Refining a minibinder against an Aureimonas ureilytica Hpt protein

The target was a protein from Aureimonas ureilytica containing an Hpt (histidine phosphotransfer) domain, and the binder was a helical miniprotein of 74 residues.

Target sequence: MKMSSCSQDLPVFDRTILLTNCGGDETLVGEIEGLLLAQLSVARRSLREVAPDERMGIAHALKGTARSCGALRLGDLAARLEGEPEAEENVASVTEAILSLEETLRADLACVTGAG

Starting binder: MKEAEEAYEKLEEAFERVYRAIKNKGSDEEYNESLREFLKAAREFFEAIGADISAFLSFIISMLKFFAKQRKKQ

Here is the predicted structure of the unmutated complex.
């Protein structure tokens, strides 16, 4: 069975989750998306440079914020990296998921700030 | 430190306003306005203490989820 091992079945970004946590407020959604983009940028750069012990902390933070913001694919991959921080394939998977999420968030943020 | 203390007091006040909006069963507009004020106060506090972006985002998300849960109980 490969259900739990295929994170690609999870959405890159389920906007409904974020919107619900923001009380339906599009301005708050945009603010949180901006903060998430900042976290992702720092995490992506840091994961290339740090030892496995520090990877665990980064992965833990990503897991929590990603799941709460609706980034379920990244959240699942971050959980795997947290559990096996020495596995370089987990670092690569998280990095790819971050890049996909950044692309999606930038597109969504452009819509939130007006240019539809 | 005095700047951080003042920012913390503003954050406490913003928290209380969200809590009051929930307890008083405020409109969606009142609730969302209080959430926006809370985000602003939290940003000022986390900037004042020099916290990194991950700490700030984690706090905000946790608080938004907490408030949403509390509002559902009403």
């Amino acid at each position: 069975m490969k259900m739990s091992s295929c994170s690609q079945d999870l959405p890159v970004f389920d906007r409904t989750i974020l919107l619900t946590n923001c009380g339906g407020d599009e301005t708050l959604v945009g603010e949180i998306e901006g903060l998430l983009l900042a976290q992702l940028s720092v995490a992506r750069r840091s994961l290339r440079e740090v030892a496995p012990d520090e990877r665990m902390g980064i992965a833990h933070a990503l897991k929590g914020t990603a799941r709460s913001c609706g980034a379920l694919r990244l959240g699942d991959l971050a959980a795997r990296l947290e559990g096996e921080p020495e596995a370089e394939e987990n670092v690569a998977s998280v990095t790819e998921a971050i890049l996909s999420l950044e692309e999606t968030l930038r597109a969504d943020l452009a819509c939130v700030t007006g240019a539809g | 430190m005095k700047e951080a203390e003042e920012a913390y007091e503003k954050l406490e006040e913003a928290f209380e306003r969200v809590y009051r909006a929930i307890k008083n069963k405020g409109s969606d507009e009142e609730y969302n306005e209080s959430l926006r004020e809370f985000l602003k106060a939290a940003r000022e506090f986390f900037e004042a203490i020099g916290a990194d972006i991950s700490a700030f985002l984690s706090f905000i998300i946790s608080m938004l989820k907490f408030f949403a849960k509390q509002r559902k109980k009403q």

The site was mostly helical. The target's Leu28, Ile32, Leu35 and Leu36 formed a hydrophobic surface, bordered by a loop from Gly23 to Asp25 and by polar residues such as Glu31, Gln39 and Ser68. The binder's second helix faced the loop and acidic residues, while its third covered much of the hydrophobic surface.

All structures and binding outcomes here were computed, and none were measured. Each mutant was built on, and compared with, the best design so far, called the incumbent. Mutations always refer to the binder.

Mutant 1. Given isoleucine 53 to valine and alanine 68 to arginine, the model expected improved binding. Both positions lay on the third helix. The smaller Val53 still rested against the target's Leu35, Ala38 and Gln39, while Arg68 reached the target's Thr20 from a position that had made no lasting contact. The added reach may have helped, but neither mutation was tested alone. This mutant became the incumbent.

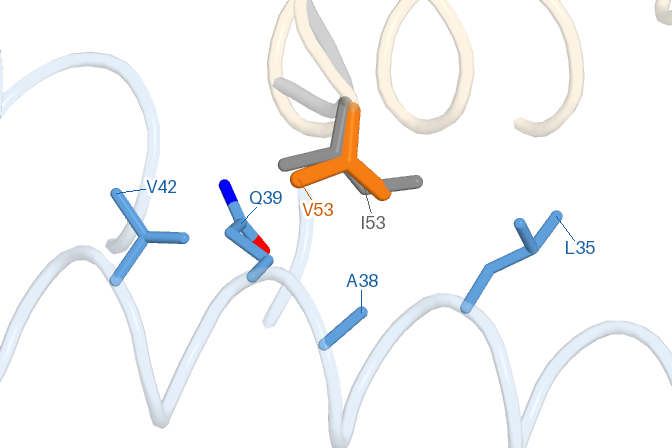
Isoleucine 53 to valine beside the target's Leu35, Ala38, Gln39 and Val42, with the old side chain gray, the new one orange and target residues blue. Here and below, any dashes link polar atoms that lie close in one sampled model; only those that persist from model to model count as bonds in the text.

Mutant 2. Incorporating leucine 35 to arginine and arginine 36 to methionine sharply reduced predicted affinity. On the second helix, Leu35 had leaned on the target's Leu28, and Arg36 had formed a salt bridge with the target's Asp25 while lying across Thr27 and Leu28. The mutant could not be placed reliably, perhaps because it put charge against a hydrophobic residue and removed charge beside an acid. The incumbent stayed.

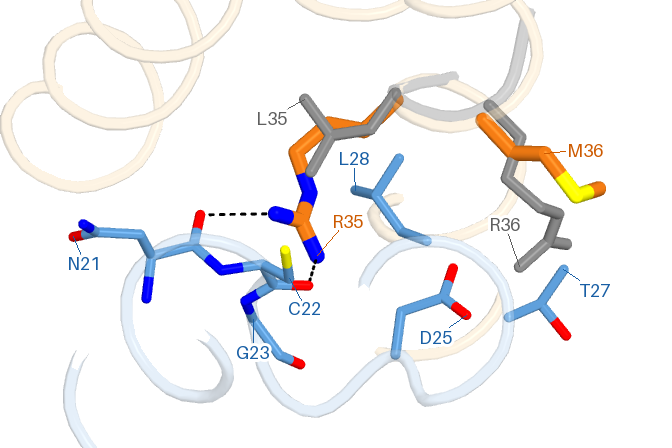
Leucine 35 to arginine and arginine 36 to methionine near the target's Asp25, Thr27 and Leu28.

Mutant 3. Arginine 36 to lysine and valine 53 to isoleucine yielded a much looser binder in the prediction. Lys36 touched only the target's Thr27, giving up the salt bridge. Ile53 lost the target's Leu35, and the binder's Leu39 lost the target's Glu31. Since isoleucine had served in the starting design, suspicion fell on lysine, which keeps the charge but lacks arginine's broad, flat guanidinium group. Neither change was kept.

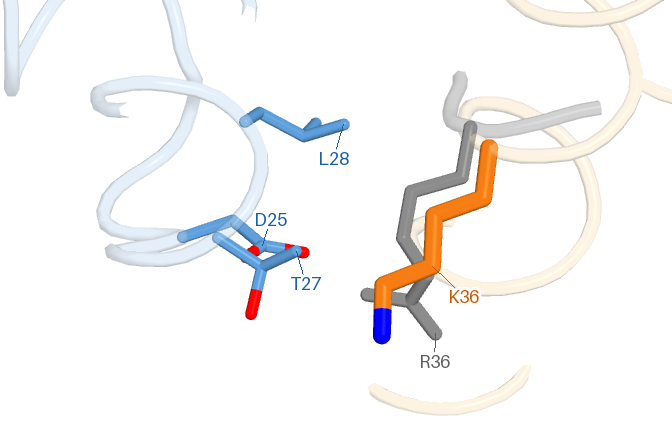
Arginine 36 to lysine beside the target's Asp25, Thr27 and Leu28.

Mutant 4. In this model, valine 53 to leucine and phenylalanine 56 to glutamate appeared to leave the binder far worse at binding. Both original residues had covered the target's Leu35. Leu53 met only the target's Ala38, Glu56 merely grazed Leu35, and the binder's Ser54 lost its hydrogen bond to the target's Gln39. A carboxylate was probably a poor substitute for an aromatic ring on this nonpolar patch. The mutant was dropped.

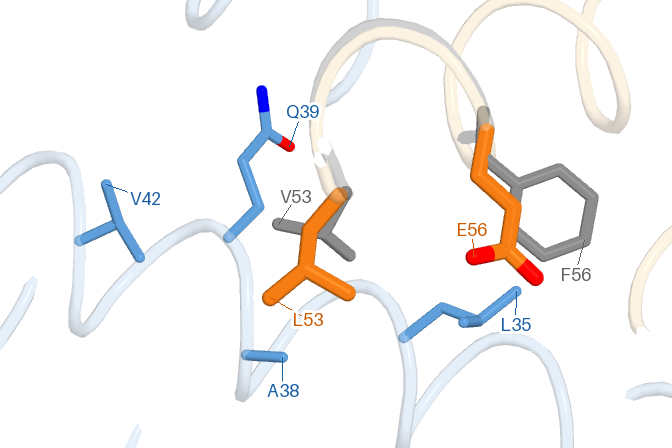
Valine 53 to leucine and phenylalanine 56 to glutamate near the target's Leu35, Ala38, Gln39 and Val42.

Mutant 5. With leucine 39 to arginine and lysine 65 to glutamine, engagement with the target was predicted to be severely impaired. Leu39 had nestled against the target's Leu28 and Glu31, and Lys65 had hydrogen bonded to the target's Ser68. No trustworthy binding arrangement emerged. Although Glu31 offered an opposite charge, arginine may have suited neighboring Leu28 poorly. The incumbent remained.

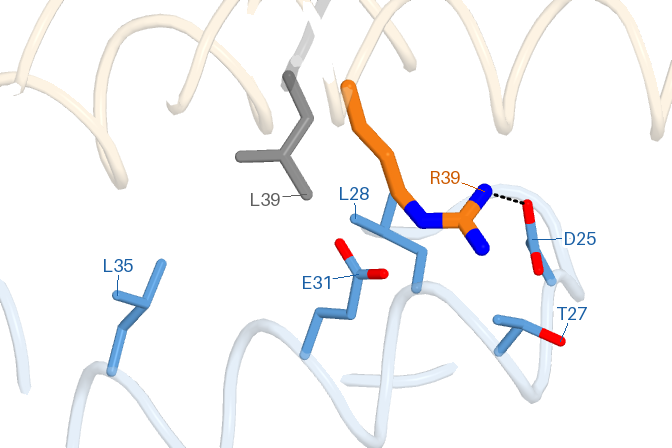
Leucine 39 to arginine near the target's Asp25, Thr27, Leu28, Glu31 and Leu35.

Mutant 6. Given arginine 36 to glutamine and leucine 39 to isoleucine, the model expected greatly diminished binding. It found no dependable placement. Glutamine could not form a salt bridge with the target's Asp25, and isoleucine, branching closer to the backbone, may have fitted the target's Leu28 and Glu31 less well. Both were discarded.

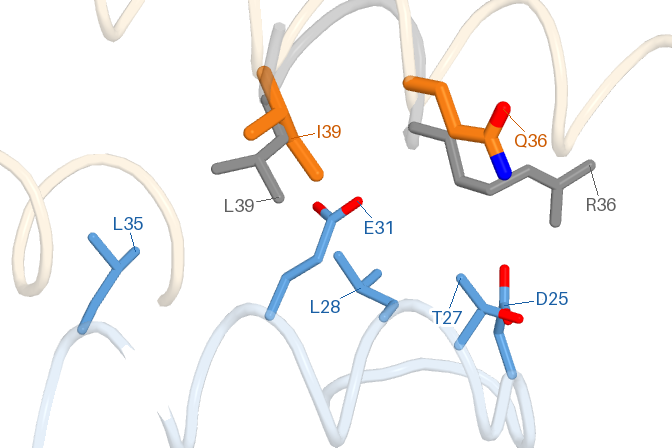
Arginine 36 to glutamine and leucine 39 to isoleucine near the target's Asp25, Thr27, Leu28 and Glu31.

Mutant 7. Incorporating leucine 57 to tyrosine and lysine 65 to asparagine cut predicted affinity steeply. Leu57, on the third helix, had sat among the target's Ile32, Leu35, Leu36, Gln39 and Thr65. The mutant's position was uncertain, but tyrosine plausibly crowded that hollow, and asparagine may have been too short to reach the target's Ser68. The incumbent held.

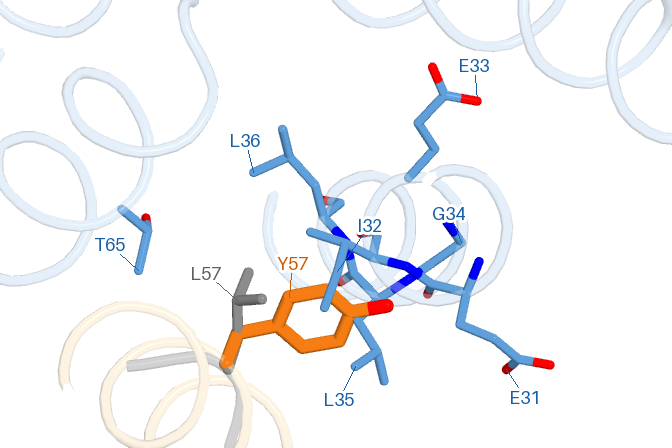
Leucine 57 to tyrosine, laid onto the earlier design's pose, near the target's Ile32, Leu35, Leu36 and Thr65.

Mutant 8. Leucine 57 to isoleucine and arginine 68 to glutamine gave a far looser modelled binder. Again no credible complex formed. Isoleucine matches leucine in size and hydrophobicity, so the hollow may have been selective for shape, although shortening the residue that touched the target's Thr20 could also have mattered. Neither was retained.

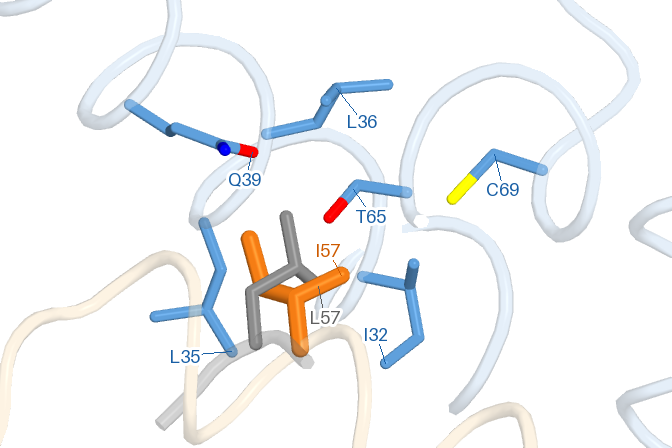
Leucine 57 to isoleucine among the target's Ile32, Leu35, Leu36, Gln39, Thr65 and Cys69.

Mutant 9. In the model, leucine 64 to alanine and arginine 68 to leucine left the binder much worse at binding. Leu64 had covered the target's Ile32, and Arg68 had extended to the target's Thr20. With no reliable structure to inspect, one possible explanation was that the shorter side chains left this end of the third helix poorly anchored. The mutant was set aside.

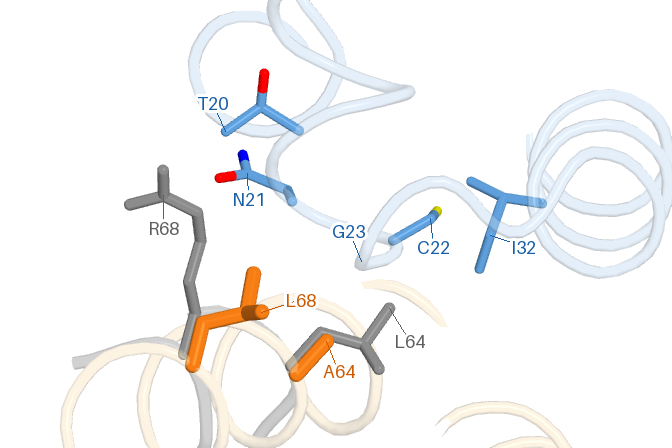
Arginine 68 to leucine and leucine 64 to alanine near the target's Thr20, Asn21 and Ile32.

Mutant 10. When the binder took on leucine 39 to tyrosine and leucine 64 to lysine, its predicted engagement was heavily impaired. It settled in a different pose. Tyr39 left the target's Glu31, hydrogen bonded to Asp25 and lay against Thr27 and Leu28. Lys64 abandoned the target's Ile32 for a salt bridge with Asp25. These polar bonds apparently did not repay the loss of the original fit, and the incumbent stayed.

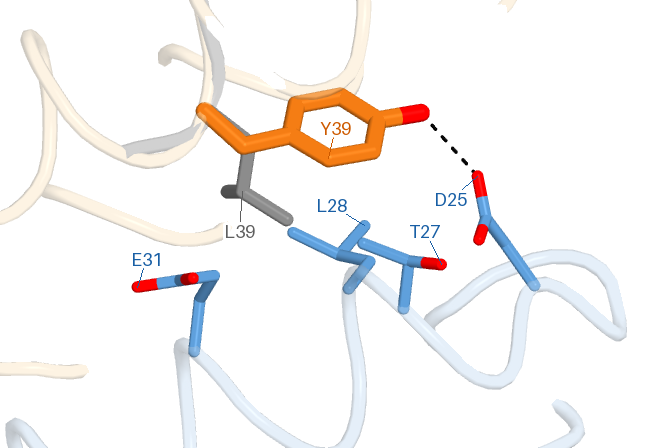
Leucine 39 to tyrosine, with the old binder laid onto the new pose, beside the target's Asp25, Thr27, Leu28 and Glu31.

Mutant 11. Given asparagine 32 to glutamine and arginine 43 to lysine, the model expected better binding. Both second-helix residues kept their roles. Gln32 hydrogen bonded to the backbone of the target's Gly23 and touched Asp25, while Lys43 preserved the salt bridge to the target's Glu31. Elsewhere, the binder's Tyr31 now met the target's Gly23, and its Ile60 met the target's Ile32. This suggested closer seating, though neither mutation could be credited alone. The mutant became the incumbent.

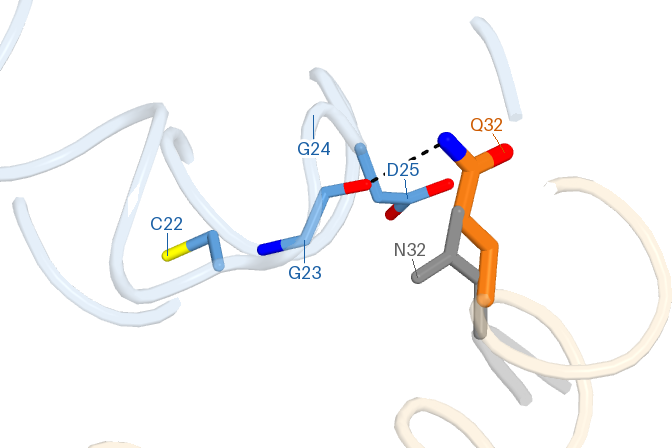
Asparagine 32 to glutamine beside the target's Cys22, Gly23, Gly24 and Asp25.

Mutant 12. Incorporating arginine 36 to glutamine and lysine 43 to glutamate lowered predicted affinity drastically. The mutant had no convincing placement. It removed the positive partners of the target's Asp25 and Glu31, and Glu43 would probably have repelled the latter. The incumbent remained.

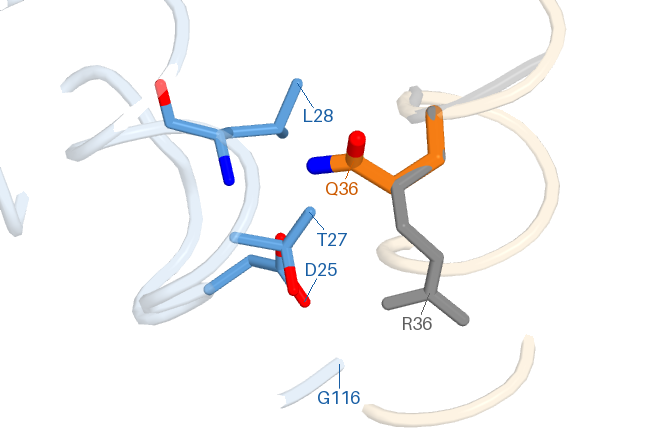
Arginine 36 to glutamine, laid onto the earlier design's pose, near the target's Asp25, Thr27 and Leu28.

Mutant 13. Glutamine 32 to lysine and arginine 36 to asparagine yielded a much weaker binder by computation. Both new residues only brushed the target's Asp25, with neither the salt bridge nor the hydrogen bond to Gly23 surviving. The binder's Tyr31, Leu39 and Ile60 also lost contacts. A positive charge nearby apparently could not stand in for Arg36. Both mutations were rejected.

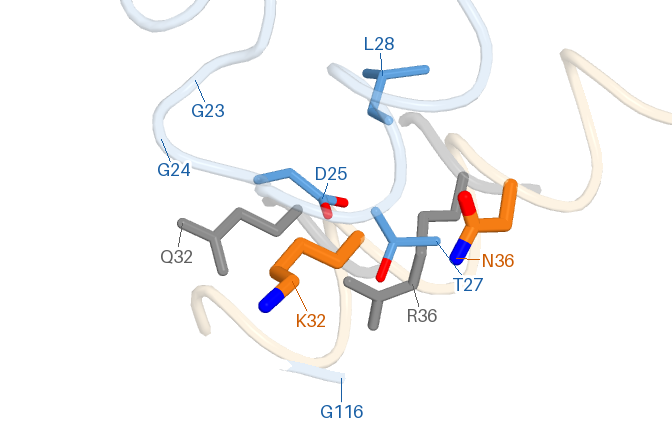
Arginine 36 to asparagine and glutamine 32 to lysine near the target's Gly23, Asp25, Thr27 and Leu28.

Mutant 14. In this model, phenylalanine 15 to glutamate and lysine 65 to glutamine left the binder about as good at binding as before. Position 15, on the first helix, had no steady contact with the target in either form. Gln65 kept the hydrogen bond to the target's Ser68, so charge seemed unnecessary there, which pointed to Arg39 as the likelier problem in mutant 5. The incumbent was kept.

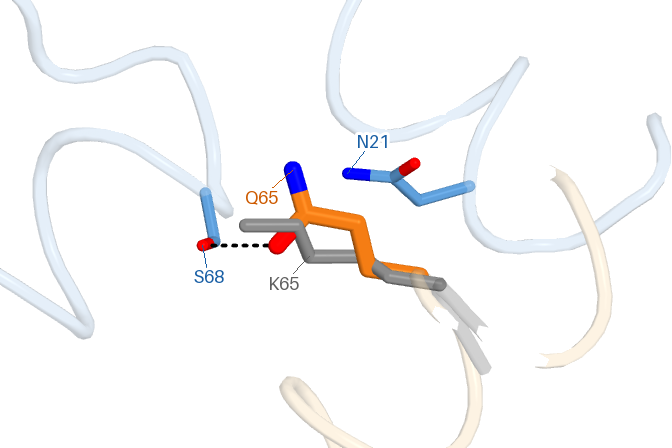
Lysine 65 to glutamine beside the target's Asn21 and Ser68.

Mutant 15. With leucine 35 to isoleucine and phenylalanine 56 to leucine, engagement was predicted to be impaired. Ile35 still met the target's Leu28, Leu56 still met the target's Leu35, and the binder's Arg68 gained a hydrogen bond to the backbone of the target's Thr20. However, the binder's Tyr31 left the target's Gly23, and its Arg36 lay less closely against the target's Asp25 and Leu28. The altered shapes may have loosened the second helix's fit. The incumbent stood.

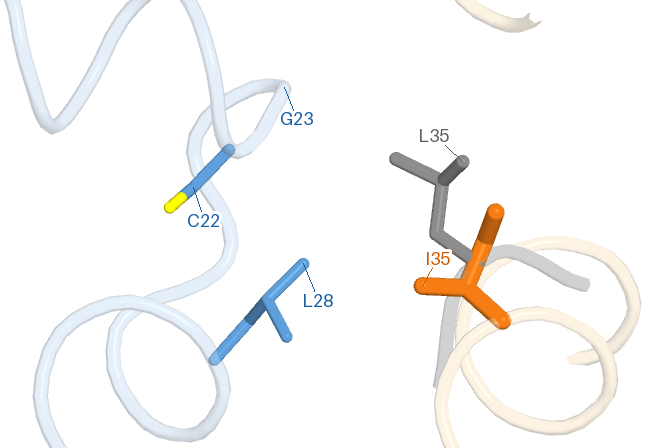
Leucine 35 to isoleucine beside the target's Cys22, Gly23 and Leu28.

Mutant 16. Given leucine 57 to lysine and arginine 68 to lysine, the model expected far poorer binding. It could not position the mutant with confidence. Lys57 would have brought charge into the hollow by the target's Leu35 and Leu36. Lys68 also replaced an arginine that, in this incumbent, touched the target's Thr20 and hydrogen bonded to Asn21. Neither was carried forward.

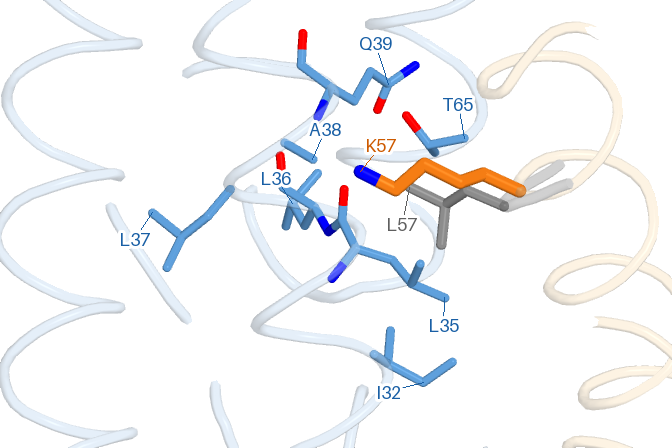
Leucine 57 to lysine, laid onto the earlier design's pose, near the target's Ile32, Leu35, Leu36, Gln39 and Thr65.

Mutant 17. Incorporating glutamine 32 to arginine and lysine 43 to phenylalanine greatly reduced predicted affinity. Arg32 touched the target's Asp25 but lost the hydrogen bond to Gly23. Phe43 traded the salt bridge with the target's Glu31 for contact with Leu35. The binder's Tyr31 and Leu64 also lost their partners. Extra nonpolar contact seemingly could not replace well-placed polar bonds, and the incumbent stayed.

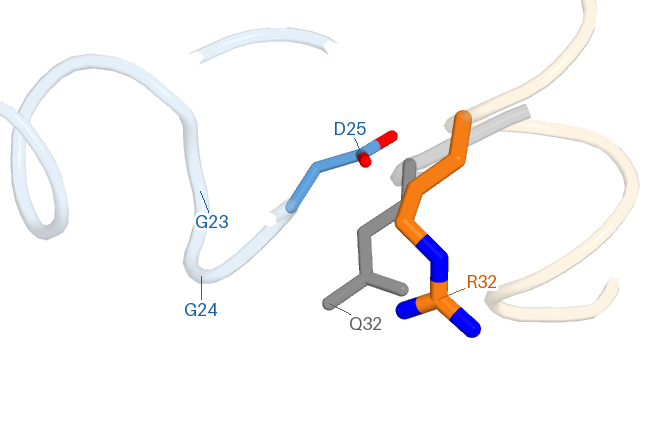
Glutamine 32 to arginine beside the target's Gly23, Gly24 and Asp25.

Mutant 18. Leucine 57 to aspartate and arginine 68 to methionine yielded a far looser predicted binder. No reliable complex was found. Burying a short acid by the target's Leu35 and Leu36 was probably costly, and methionine could not reproduce arginine's hydrogen bond to the target's Asn21. The mutant was discarded.

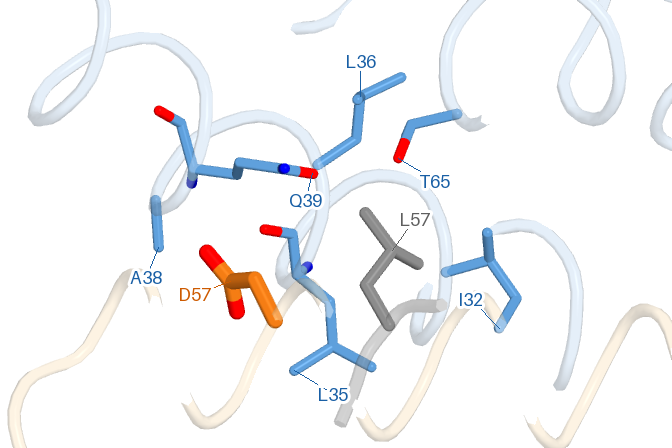
Leucine 57 to aspartate among the target's Ile32, Leu35, Leu36, Ala38, Gln39 and Thr65.

The best design overall was mutant 11, carrying Gln32, Lys43, Val53 and Arg68. It was predicted to bind better than the start, with a confidently modelled interface.

Final binder: MKEAEEAYEKLEEAFERVYRAIKNKGSDEEYQESLREFLKAAKEFFEAIGADVSAFLSFIISMLKFFRKQRKKQ

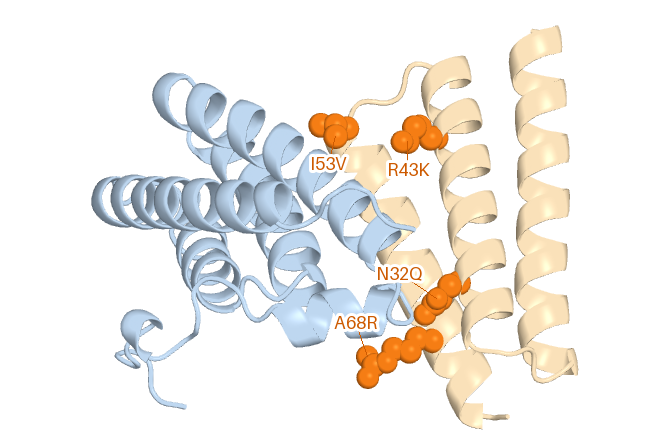
The final complex, with the target pale blue, the binder pale orange and side chains that differ from the start as orange spheres.

Because mutations came in pairs, preferences at single positions remained inferences. The predictions favored a closely fitted hydrophobic center: binder Leu35 and Leu39 on the target's Leu28, Val53 and Phe56 on the target's Leu35, Leu57 in the adjoining hollow, and Ile60 and Leu64 on the target's Ile32.

Around that center, they favored arginine at binder position 36 for the target's Asp25, a positive residue at 43 for Glu31, and an amide at 32 for the Gly23 backbone. Binder Ser54 supplied a hydrogen bond to the target's Gln39, either lysine or glutamine at 65 served Ser68, and arginine at 68 reached Thr20 and Asn21. The predictions argued against putting charge in the hydrophobic center, removing either salt bridge, or replacing Arg36 or Leu57, even with close chemical relatives.